# Fitting an antibody to an RNA polymerase alpha subunit

How does an antibody grip a surface where oily side chains sit among charged ones? Covering hydrocarbon is favorable, but stripping water from a charge is costly unless a partner replaces it. That is the problem posed by this patch of helices and loops on the DNA-directed RNA polymerase subunit alpha from Caballeronia.

Target sequence, possibly a single domain: MSEEQEPRPRPTRAALHLPRRICNALDRDGLRTIDQLLQVDREHLRTLPGLGPGSVTEIEVALALYGLALKDGGPNE

Starting antibody Fv: VH: QVQLVQSGAEVKKPGASVKVSCKASGYNFTNYFMHWVRQAPGQRPEWMGWIASDPSYIKYSQKFQDRVNLTRDTSASTVFMELINLRFEDTAIYYCIRQTGNAPWGQGTLVTVSS VL: EIVLTQSPLSLPVTLGQPASISCRSSQDFPNIFGYILLNWFQQRPGQSPRRLIYKAEDLDSGVPDRFSGSGSGTDFTLRISRVEAEDIGVYYCMQSQIYPYTFGQGTRLEIK

The two are predicted to dock like this:
């Protein structure tokens, strides 16, 4: 019988406590995990339907509370 | 080139306040959070807080939250850190830092609290 | 608050020789998302700090590859494979996992 299975770190987006509207938009674009979210920049998020002008900031603030940030944008950002 | 240019050194008496400015250039100011860190002589750096691109979102270190106020002025591309009720222990170099993977720092502002 | 304890606090080295700096944390890494948000900074005399290493092991852009970071749990190490004169300064570990962000007390690297 298996003795011990160490809990794996899980980059789950749920711990960010984002509003359902934002979660739905991220899900639609396939950004379901923290790892996936960290692979896109703010310009990409600005293009998603259902994300208003303040929604990208809400995502960035939620990430910042855990010391994380979106991917850096292009050289002119 | 990204530049963060801070206001000049200040000498203040205990009980006064100081407001340090950090003027940004070379990037889209409204896309980035700004952090503040200070370093007193002979001591480790201390993180003071950040202000988001939307100035309504601010996070303070609990140590400073009753005395520090962070603001930003988008029309001037400038972030401000105000520290009130100054004490001798507040003598330090204060730095603004843009939040990114390579996080550029301002040149620092020496604040000296002296009677 | 996470306390970071560095050792040694003073590290005299001979040019061309390796150097190693230890940082111990009062709390475990990684965070709940599986990231190890431990950073290493260099502060040369009279200059503002610059970051060398982030996420325990990742070199920042422009940092020479003679610098490396390692560690897990509560124990972390910064290594310099061959010390050069420009490496004189104070080195800090820093965590961005739990507010407030905190720094170690620093390790002063000096050439013998």
């Amino acid at each position: 019988m298996s003795e011990e299975q160490e809990p794996r770190p899980r980059p789950t987006r749920a711990a960010l406590h984002l509003p359902r509207r934002i979660c739905n938009a991220l899900d639609r674009d396939g950004l379901r995990t923290i790892d996936q979210l960290l692979q896109v920049d703010r310009e990409h998020l600005r293009t998603l339907p259902g994300l208003g002008p303040g929604s990208v900031t809400e995502i960035e603030v939620a990430l910042a509370l855990y010391g994380l940030a979106l991917k850096d944008g292009g050289p002119n950002e | 080139q990204v530049q963060l240019v801070q206001s000049g050194a200040e000498v203040k008496k205990p009980g006064a306040s100081v407001k340090v400015s950090c003027k940004a250039s070379g990037y889209n100011f409204t896309n980035y959070f700004m952090h503040w860190v200070r370093q007193a002589p002979g001591q480790r750096p201390e993180w003071m807080g950040w202000i988001a691109s939307d100035p309504s979102y601010i996070k303070y270190s609990q140590k400073f939250q009753d005395r520090v106020n962070l603001t930003r002025d988008t029309s001037a591309s400038t972030v401000f850190m105000e520290l009130i009720n100054l004490r001798f222990e507040d003598t330090a170099i204060y730095y603004c830092i843009r939040q990114t993977g390579n996080a550029p720092w301002g040149q620092g502002t020496l604040v000296t609290v002296s009677s | 608050e996470i306390v970071l304890t560095q050792s040694p606090l003073s590290l005299p080295v001979t040019l061309g020789q390796p150097a190693s700096i230890s940082c111990r944390s009062s709390q475990d890494f990684p965070n709940i998302f599986g990231y190890i948000l431990l950073n290493w900074f260099q502060q040369r005399p009279g200059q503002s700090p610059r970051r060398l290493i982030y996420k325990a092991e990742d070199l920042d852009s422009g940092v020479p590859d003679r610098f490396s970071g390692s560690g897990s749990g509560t124990d972390f190490t910064l290594r310099i494979s061959r010390v050069e004169a420009e490496d004189i300064g104070v080195y800090y570990c820093m965590q961005s996992q739990i507010y407030p962000y905190t720094f170690g007390q620093g390790t002063r690297l000096e050439i013998k």

HC and LC mark the antibody's heavy and light chains, and numbering is sequential along each chain. Every structure and outcome here is computed, and none has been tested experimentally. Each design mutates the best so far, called the template.

## CDR-H2 and the aromatic contacts

Q: HC Lys59, in CDR-H2, makes no lasting contact with the target. Does Lys59→Gly damage predicted binding?

A: It does, severely, and the template stays. No reliable bound arrangement emerges. The contacts do not explain this, though glycine may loosen the backbone that supports neighboring side chains.

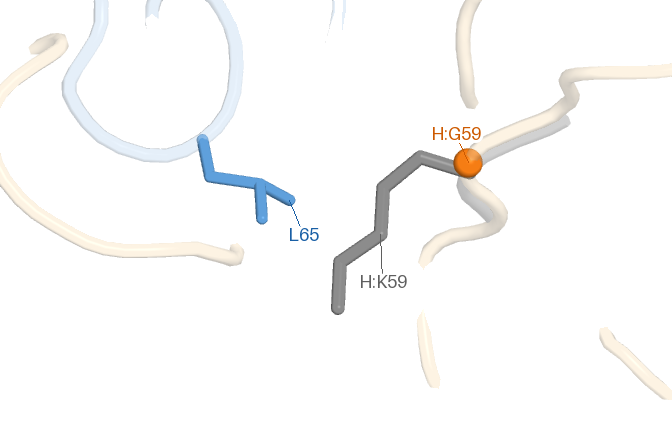
HC Lys59→Gly near target Leu65, with the old side chain in gray, the new residue in orange and the target in blue. Dashes in these pictures mark polar contacts in a single prediction; the text counts only contacts that most of the models share.

Q: In CDR-L1, LC Gly34 has no regular partner, while LC Tyr35 lies against target Ile34, Leu38 and Leu68 and hydrogen-bonds to target Asp35. Is Gly34→Leu with Tyr35→Trp likely to harm binding?

A: Yes, the prediction is much worse, and both are discarded. The antibody's placement becomes uncertain. Tryptophan lacks tyrosine's hydroxyl, and either larger residue might crowd the loop, but their effects cannot be separated.

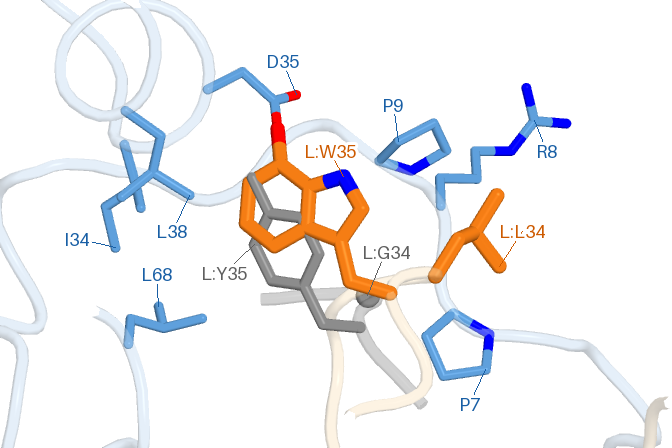
LC Tyr35→Trp and Gly34→Leu, with target residues including Pro9, Ile34, Asp35, Leu38 and Leu68.

Q: HC Phe33, in CDR-H1, rests on target Glu60, Val61 and Ala64, and LC Ser96, in CDR-L3, grazes target Tyr66 and Gly67. What is the expected outcome of HC Phe33→Trp with LC Ser96→Leu?

A: Probably greatly diminished binding, so the template stands. The modelled complex is too uncertain to read. Both mutations add bulk, perhaps more than the space against the target allows.

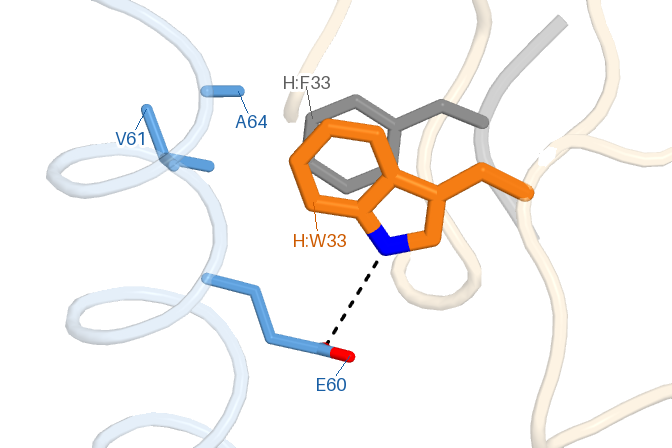
HC Phe33→Trp beside target Glu60, Val61 and Ala64.

Q: HC Tyr57, in CDR-H2, covers target Thr57 and Val61, on the same helix that HC Phe33 touches. Does HC Phe33→Glu with HC Tyr57→Arg damage predicted binding?

A: It does; binding is expected to suffer badly, and neither is kept. No dependable fit is found. Two rings over a partly nonpolar surface become charges, and the new glutamate may also repel target Glu60.

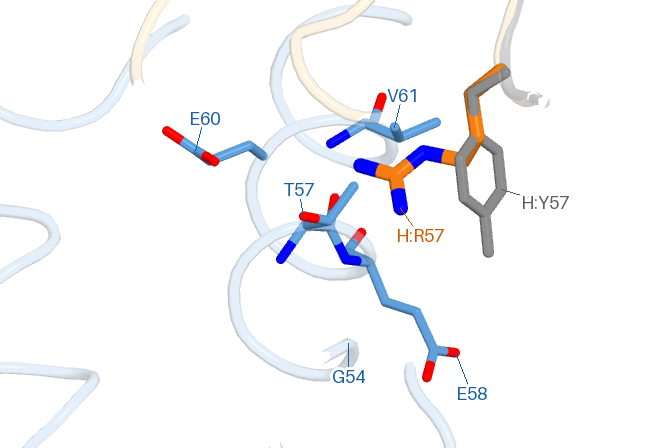
HC Tyr57→Arg, laid onto the template's pose, near target Thr57, Glu58, Glu60 and Val61.

Q: Is HC Tyr57→Glu alone, replacing the ring over target Thr57 and Val61, likely to be harmful?

A: Yes, it is predicted to be very harmful and is dropped. The antibody has no well-defined position. Glutamate probably gives up nonpolar contact while bringing negative charge toward target Glu58 and Glu60.

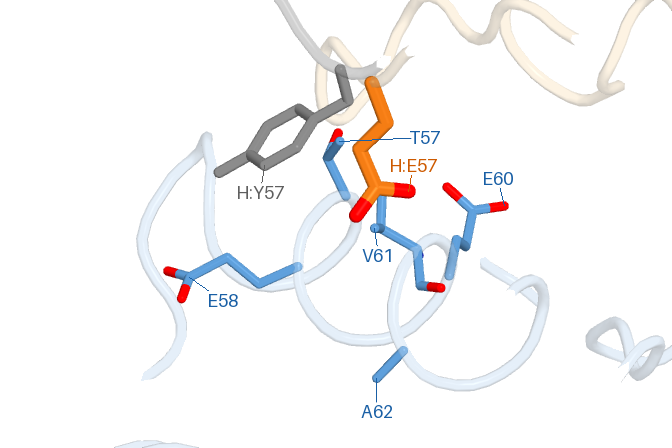
HC Tyr57→Glu, laid onto the template's pose, near target Thr57, Glu58, Glu60 and Val61.

## CDR-L1 and its surroundings

Q: LC Tyr35 bonds to target Asp35 amid nonpolar contacts. LC Tyr99, in CDR-L3, hydrogen-bonds to the backbone of target Ala64 and leans on target Leu65. What is the expected outcome of Tyr35→Phe with Tyr99→Leu?

A: Probably diminished binding, so the template stays. LC Phe35 still meets target Leu38 and Leu68, but LC Leu99 only brushes target Leu65. Elsewhere, LC Tyr101 settles against target Gly67, and LC Phe33 loses target Ala15. The two missing hydrogen bonds plausibly explain the decline, in unknown shares.

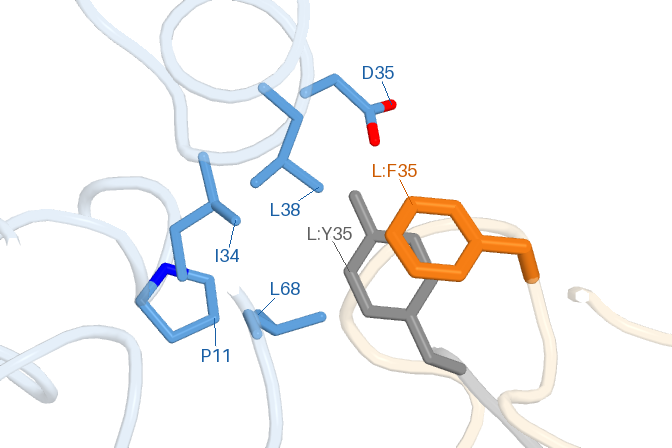
LC Tyr35→Phe among target Pro11, Ile34, Asp35, Leu38 and Leu68.

Q: LC Gly34 has no persistent target contact. Does Gly34→Asn damage predicted binding?

A: It doesn't; modelled binding is about the same, and the template keeps glycine. Asparagine finds no steady partner either, which suggests that this position has room for a modest side chain but gains little from it.

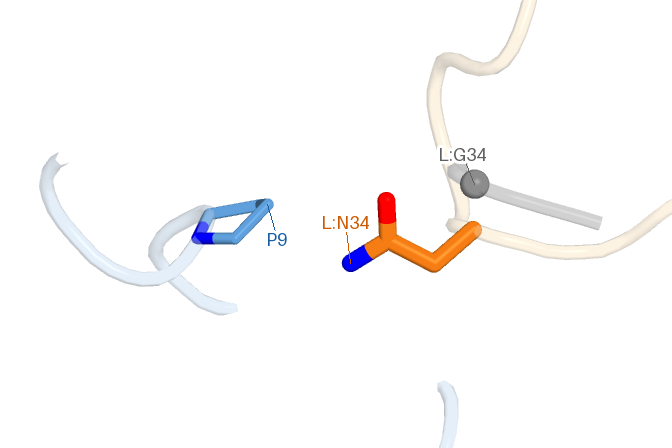
LC Gly34→Asn near target Pro9.

Q: HC Phe33 covers target Glu60, Val61 and Ala64, while LC Phe33, in CDR-L1, nestles among target Pro11, Ala15, Ile34, Tyr66 and Leu68. Is HC Phe33→Gln with LC Phe33→Thr likely to be harmful?

A: Yes, predicted binding falls sharply, and both are set aside. No trustworthy complex results. These polar replacements probably cover the two nonpolar patches poorly, though either mutation could account for most of the loss.

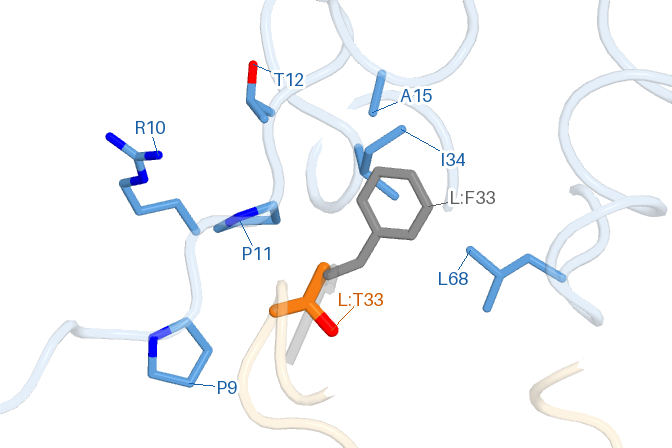
LC Phe33→Thr, laid onto the template's pose, near target Pro11, Ala15, Ile34 and Leu68.

Q: HC Tyr32, in CDR-H1, lies against target Glu77, and LC Phe33 occupies the patch around target Ile34 and Leu68. What is the expected outcome of HC Tyr32→Gly with LC Phe33→Trp?

A: Probably much weaker binding, leaving the template unchanged. The binding geometry is unresolved. Tryptophan may overfill the patch, glycine may cost CDR-H1 contact and stiffness, or both may happen.

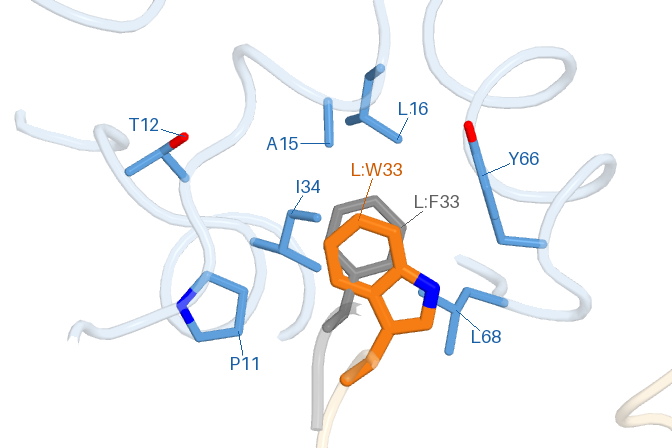
LC Phe33→Trp among target Pro11, Ala15, Ile34, Tyr66 and Leu68.

Q: LC Asn31, in CDR-L1, only skims target Tyr66. Does Asn31→Pro damage predicted binding?

A: It doesn't; modelled binding improves, and this design becomes the template. Proline makes no lasting target contact, and LC Tyr35 loses its contact with target Leu68, so the contacts do not explain the gain. Proline restricts the backbone and may hold the loop in a useful shape.

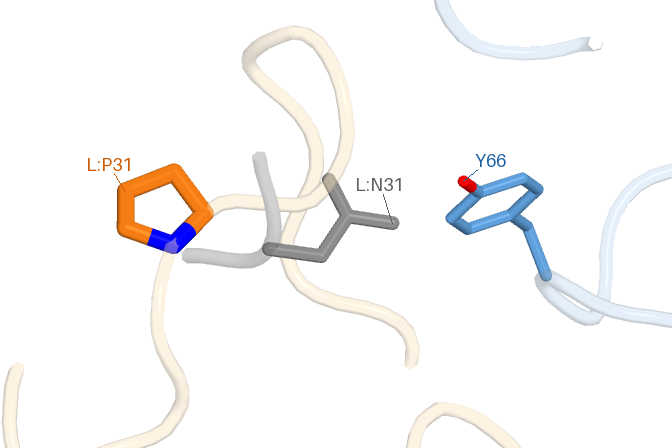
LC Asn31→Pro beside target Tyr66.

## Along the target from Glu60 to its tail

Q: HC Phe33 sits on target Glu60, Val61 and Ala64, and LC Tyr101, in CDR-L3, lightly touches target Ala64 and Gly67. Is HC Phe33→Pro with LC Tyr101→Trp likely to be harmful?

A: Yes, the prediction is far worse, and neither is retained. The antibody cannot be placed with confidence. Proline removes an aromatic face and may distort CDR-H1, while tryptophan may be too large for its space.

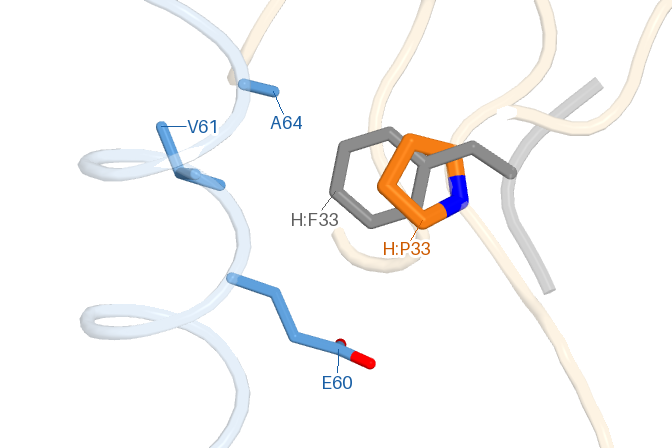
HC Phe33→Pro beside target Glu60, Val61 and Ala64.

Q: LC Leu37, in CDR-L1, presses against target Gly67 and Leu68. What is the expected outcome of Leu37→Gly?

A: Probably greatly diminished binding, so leucine stays. Glycine no longer holds contact with the target, although LC Tyr35 regains target Leu68. Removing the side chain likely leaves a gap over this target loop that the recovered contact cannot offset.

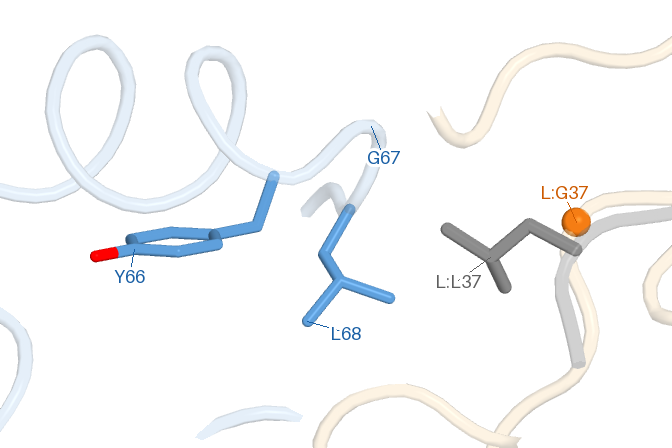
LC Leu37→Gly beside target Tyr66, Gly67 and Leu68.

Q: HC Gln99, in CDR-H3, grazes target Leu68 and Ala69, while LC Tyr35 bonds to target Asp35 and rests on target Leu38. Does HC Gln99→Leu with LC Tyr35→Asn damage predicted binding?

A: It does, heavily, and both are rejected. No convincing bound structure appears. Asparagine can form hydrogen bonds but is probably too short to stand in for tyrosine, and losing glutamine's polar group may also matter.

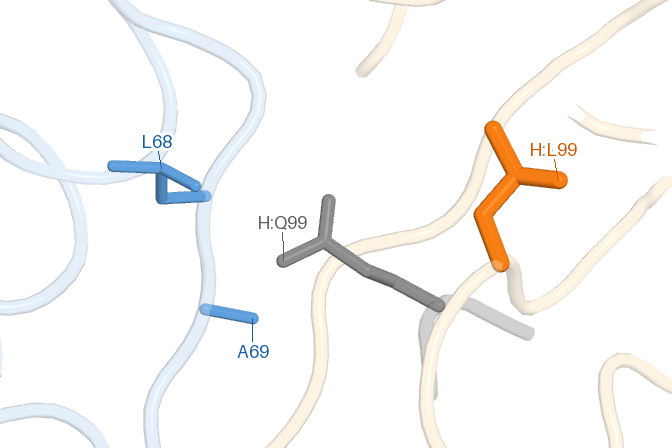
HC Gln99→Leu, laid onto the template's pose, near target Leu68 and Ala69.

Q: LC Tyr101 makes only glancing contact with target Ala64 and Gly67. Is Tyr101→Phe likely to be harmful?

A: No, it is predicted to be beneficial and joins LC Pro31 in the template. Phenylalanine merely brushes target Gly67, so no new contact explains the gain. Removing the hydroxyl may spare the cost of burying a polar group that lacks a good partner.

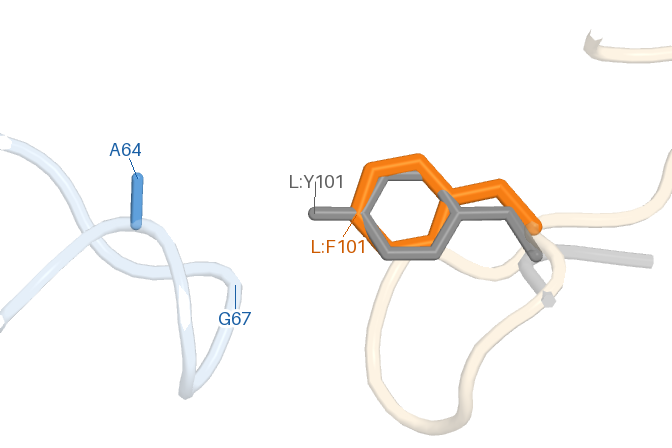
LC Tyr101→Phe near target Ala64 and Gly67.

Q: HC Thr100, in CDR-H3, just reaches target Ala69, Leu70 and Asp72, and LC Ile32, in CDR-L1, lies against target Tyr66. What is the expected outcome of HC Thr100→Arg with LC Ile32→Thr?

A: Probably improved binding, and both enter the template. HC Arg100 forms salt bridges with target Glu60, Asp72 and Glu77 and rests on target Ala69. LC Thr32 touches target Tyr66 and Leu68. Like charges also approach, with HC Arg100 near target Arg42 and LC Asp60 near target Asp72. The salt bridges plausibly outweigh these repulsions, but neither mutation is tested alone.

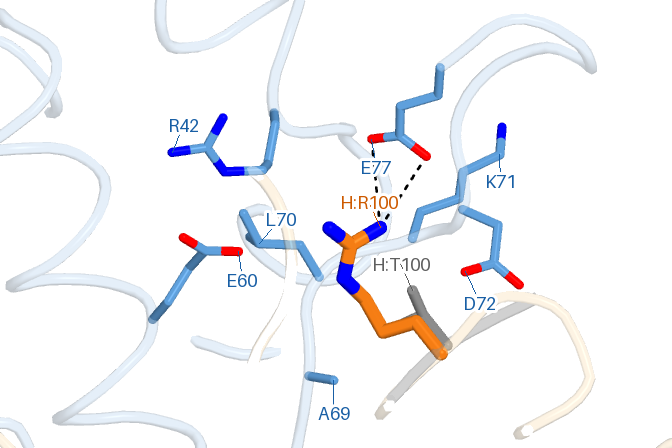
HC Thr100→Arg among target Arg42, Glu60, Ala69, Asp72 and Glu77.

## The whole interface

The best design carries HC Thr100→Arg with LC Asn31→Pro, Ile32→Thr and Tyr101→Phe. Its interface is confidently modelled, and its predicted binding is far better than that of the starting antibody.

Final sequence: VH: QVQLVQSGAEVKKPGASVKVSCKASGYNFTNYFMHWVRQAPGQRPEWMGWIASDPSYIKYSQKFQDRVNLTRDTSASTVFMELINLRFEDTAIYYCIRQRGNAPWGQGTLVTVSS VL: EIVLTQSPLSLPVTLGQPASISCRSSQDFPPTFGYILLNWFQQRPGQSPRRLIYKAEDLDSGVPDRFSGSGSGTDFTLRISRVEAEDIGVYYCMQSQIYPFTFGQGTRLEIK

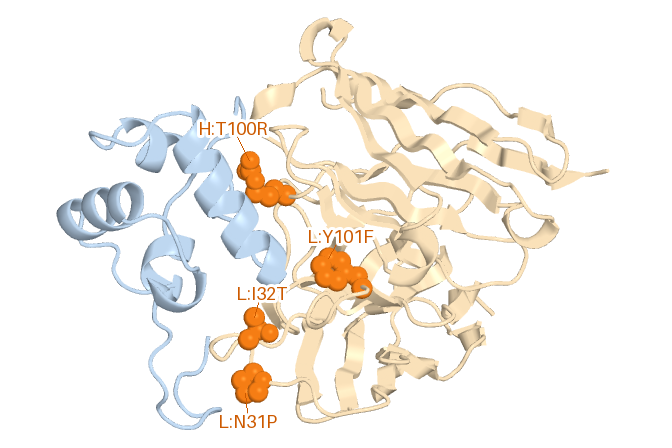
The final complex, with the target in pale blue, the antibody in pale orange and side chains that differ from the start as orange spheres.

The predictions favor nonpolar cover over the target's oily patches. HC Phe33, Trp50 and Tyr57 line the target helix from Thr57 to Ala64, while LC Phe33 and Leu37 flank target Leu68. Tyrosine suits LC positions 35 and 99, where it hydrogen-bonds to target Asp35 and the target Ala64 backbone. Among these residues, single mutations support HC Tyr57 and LC Leu37; the others rest on paired mutations or, for HC Trp50, contacts alone.

Polar partners meet the remaining surface. HC Asn31 hydrogen-bonds to target Arg42, HC Ser53 to target Thr57, and the HC Gly101 backbone to target Asp72. The predictions favor arginine at HC 100, facing the target's acidic cluster, in combination with threonine at LC 32. They also favor proline at LC 31 and phenylalanine at LC 101, despite little direct contact.

They disfavor glutamate at HC 57 and glycine at HC 59 or LC 37. Every design that replaces either Phe33 or LC Tyr35 also fares worse, always alongside another mutation, so the safer course for predicted binding is to keep those rings and vary the lightly engaged positions around them.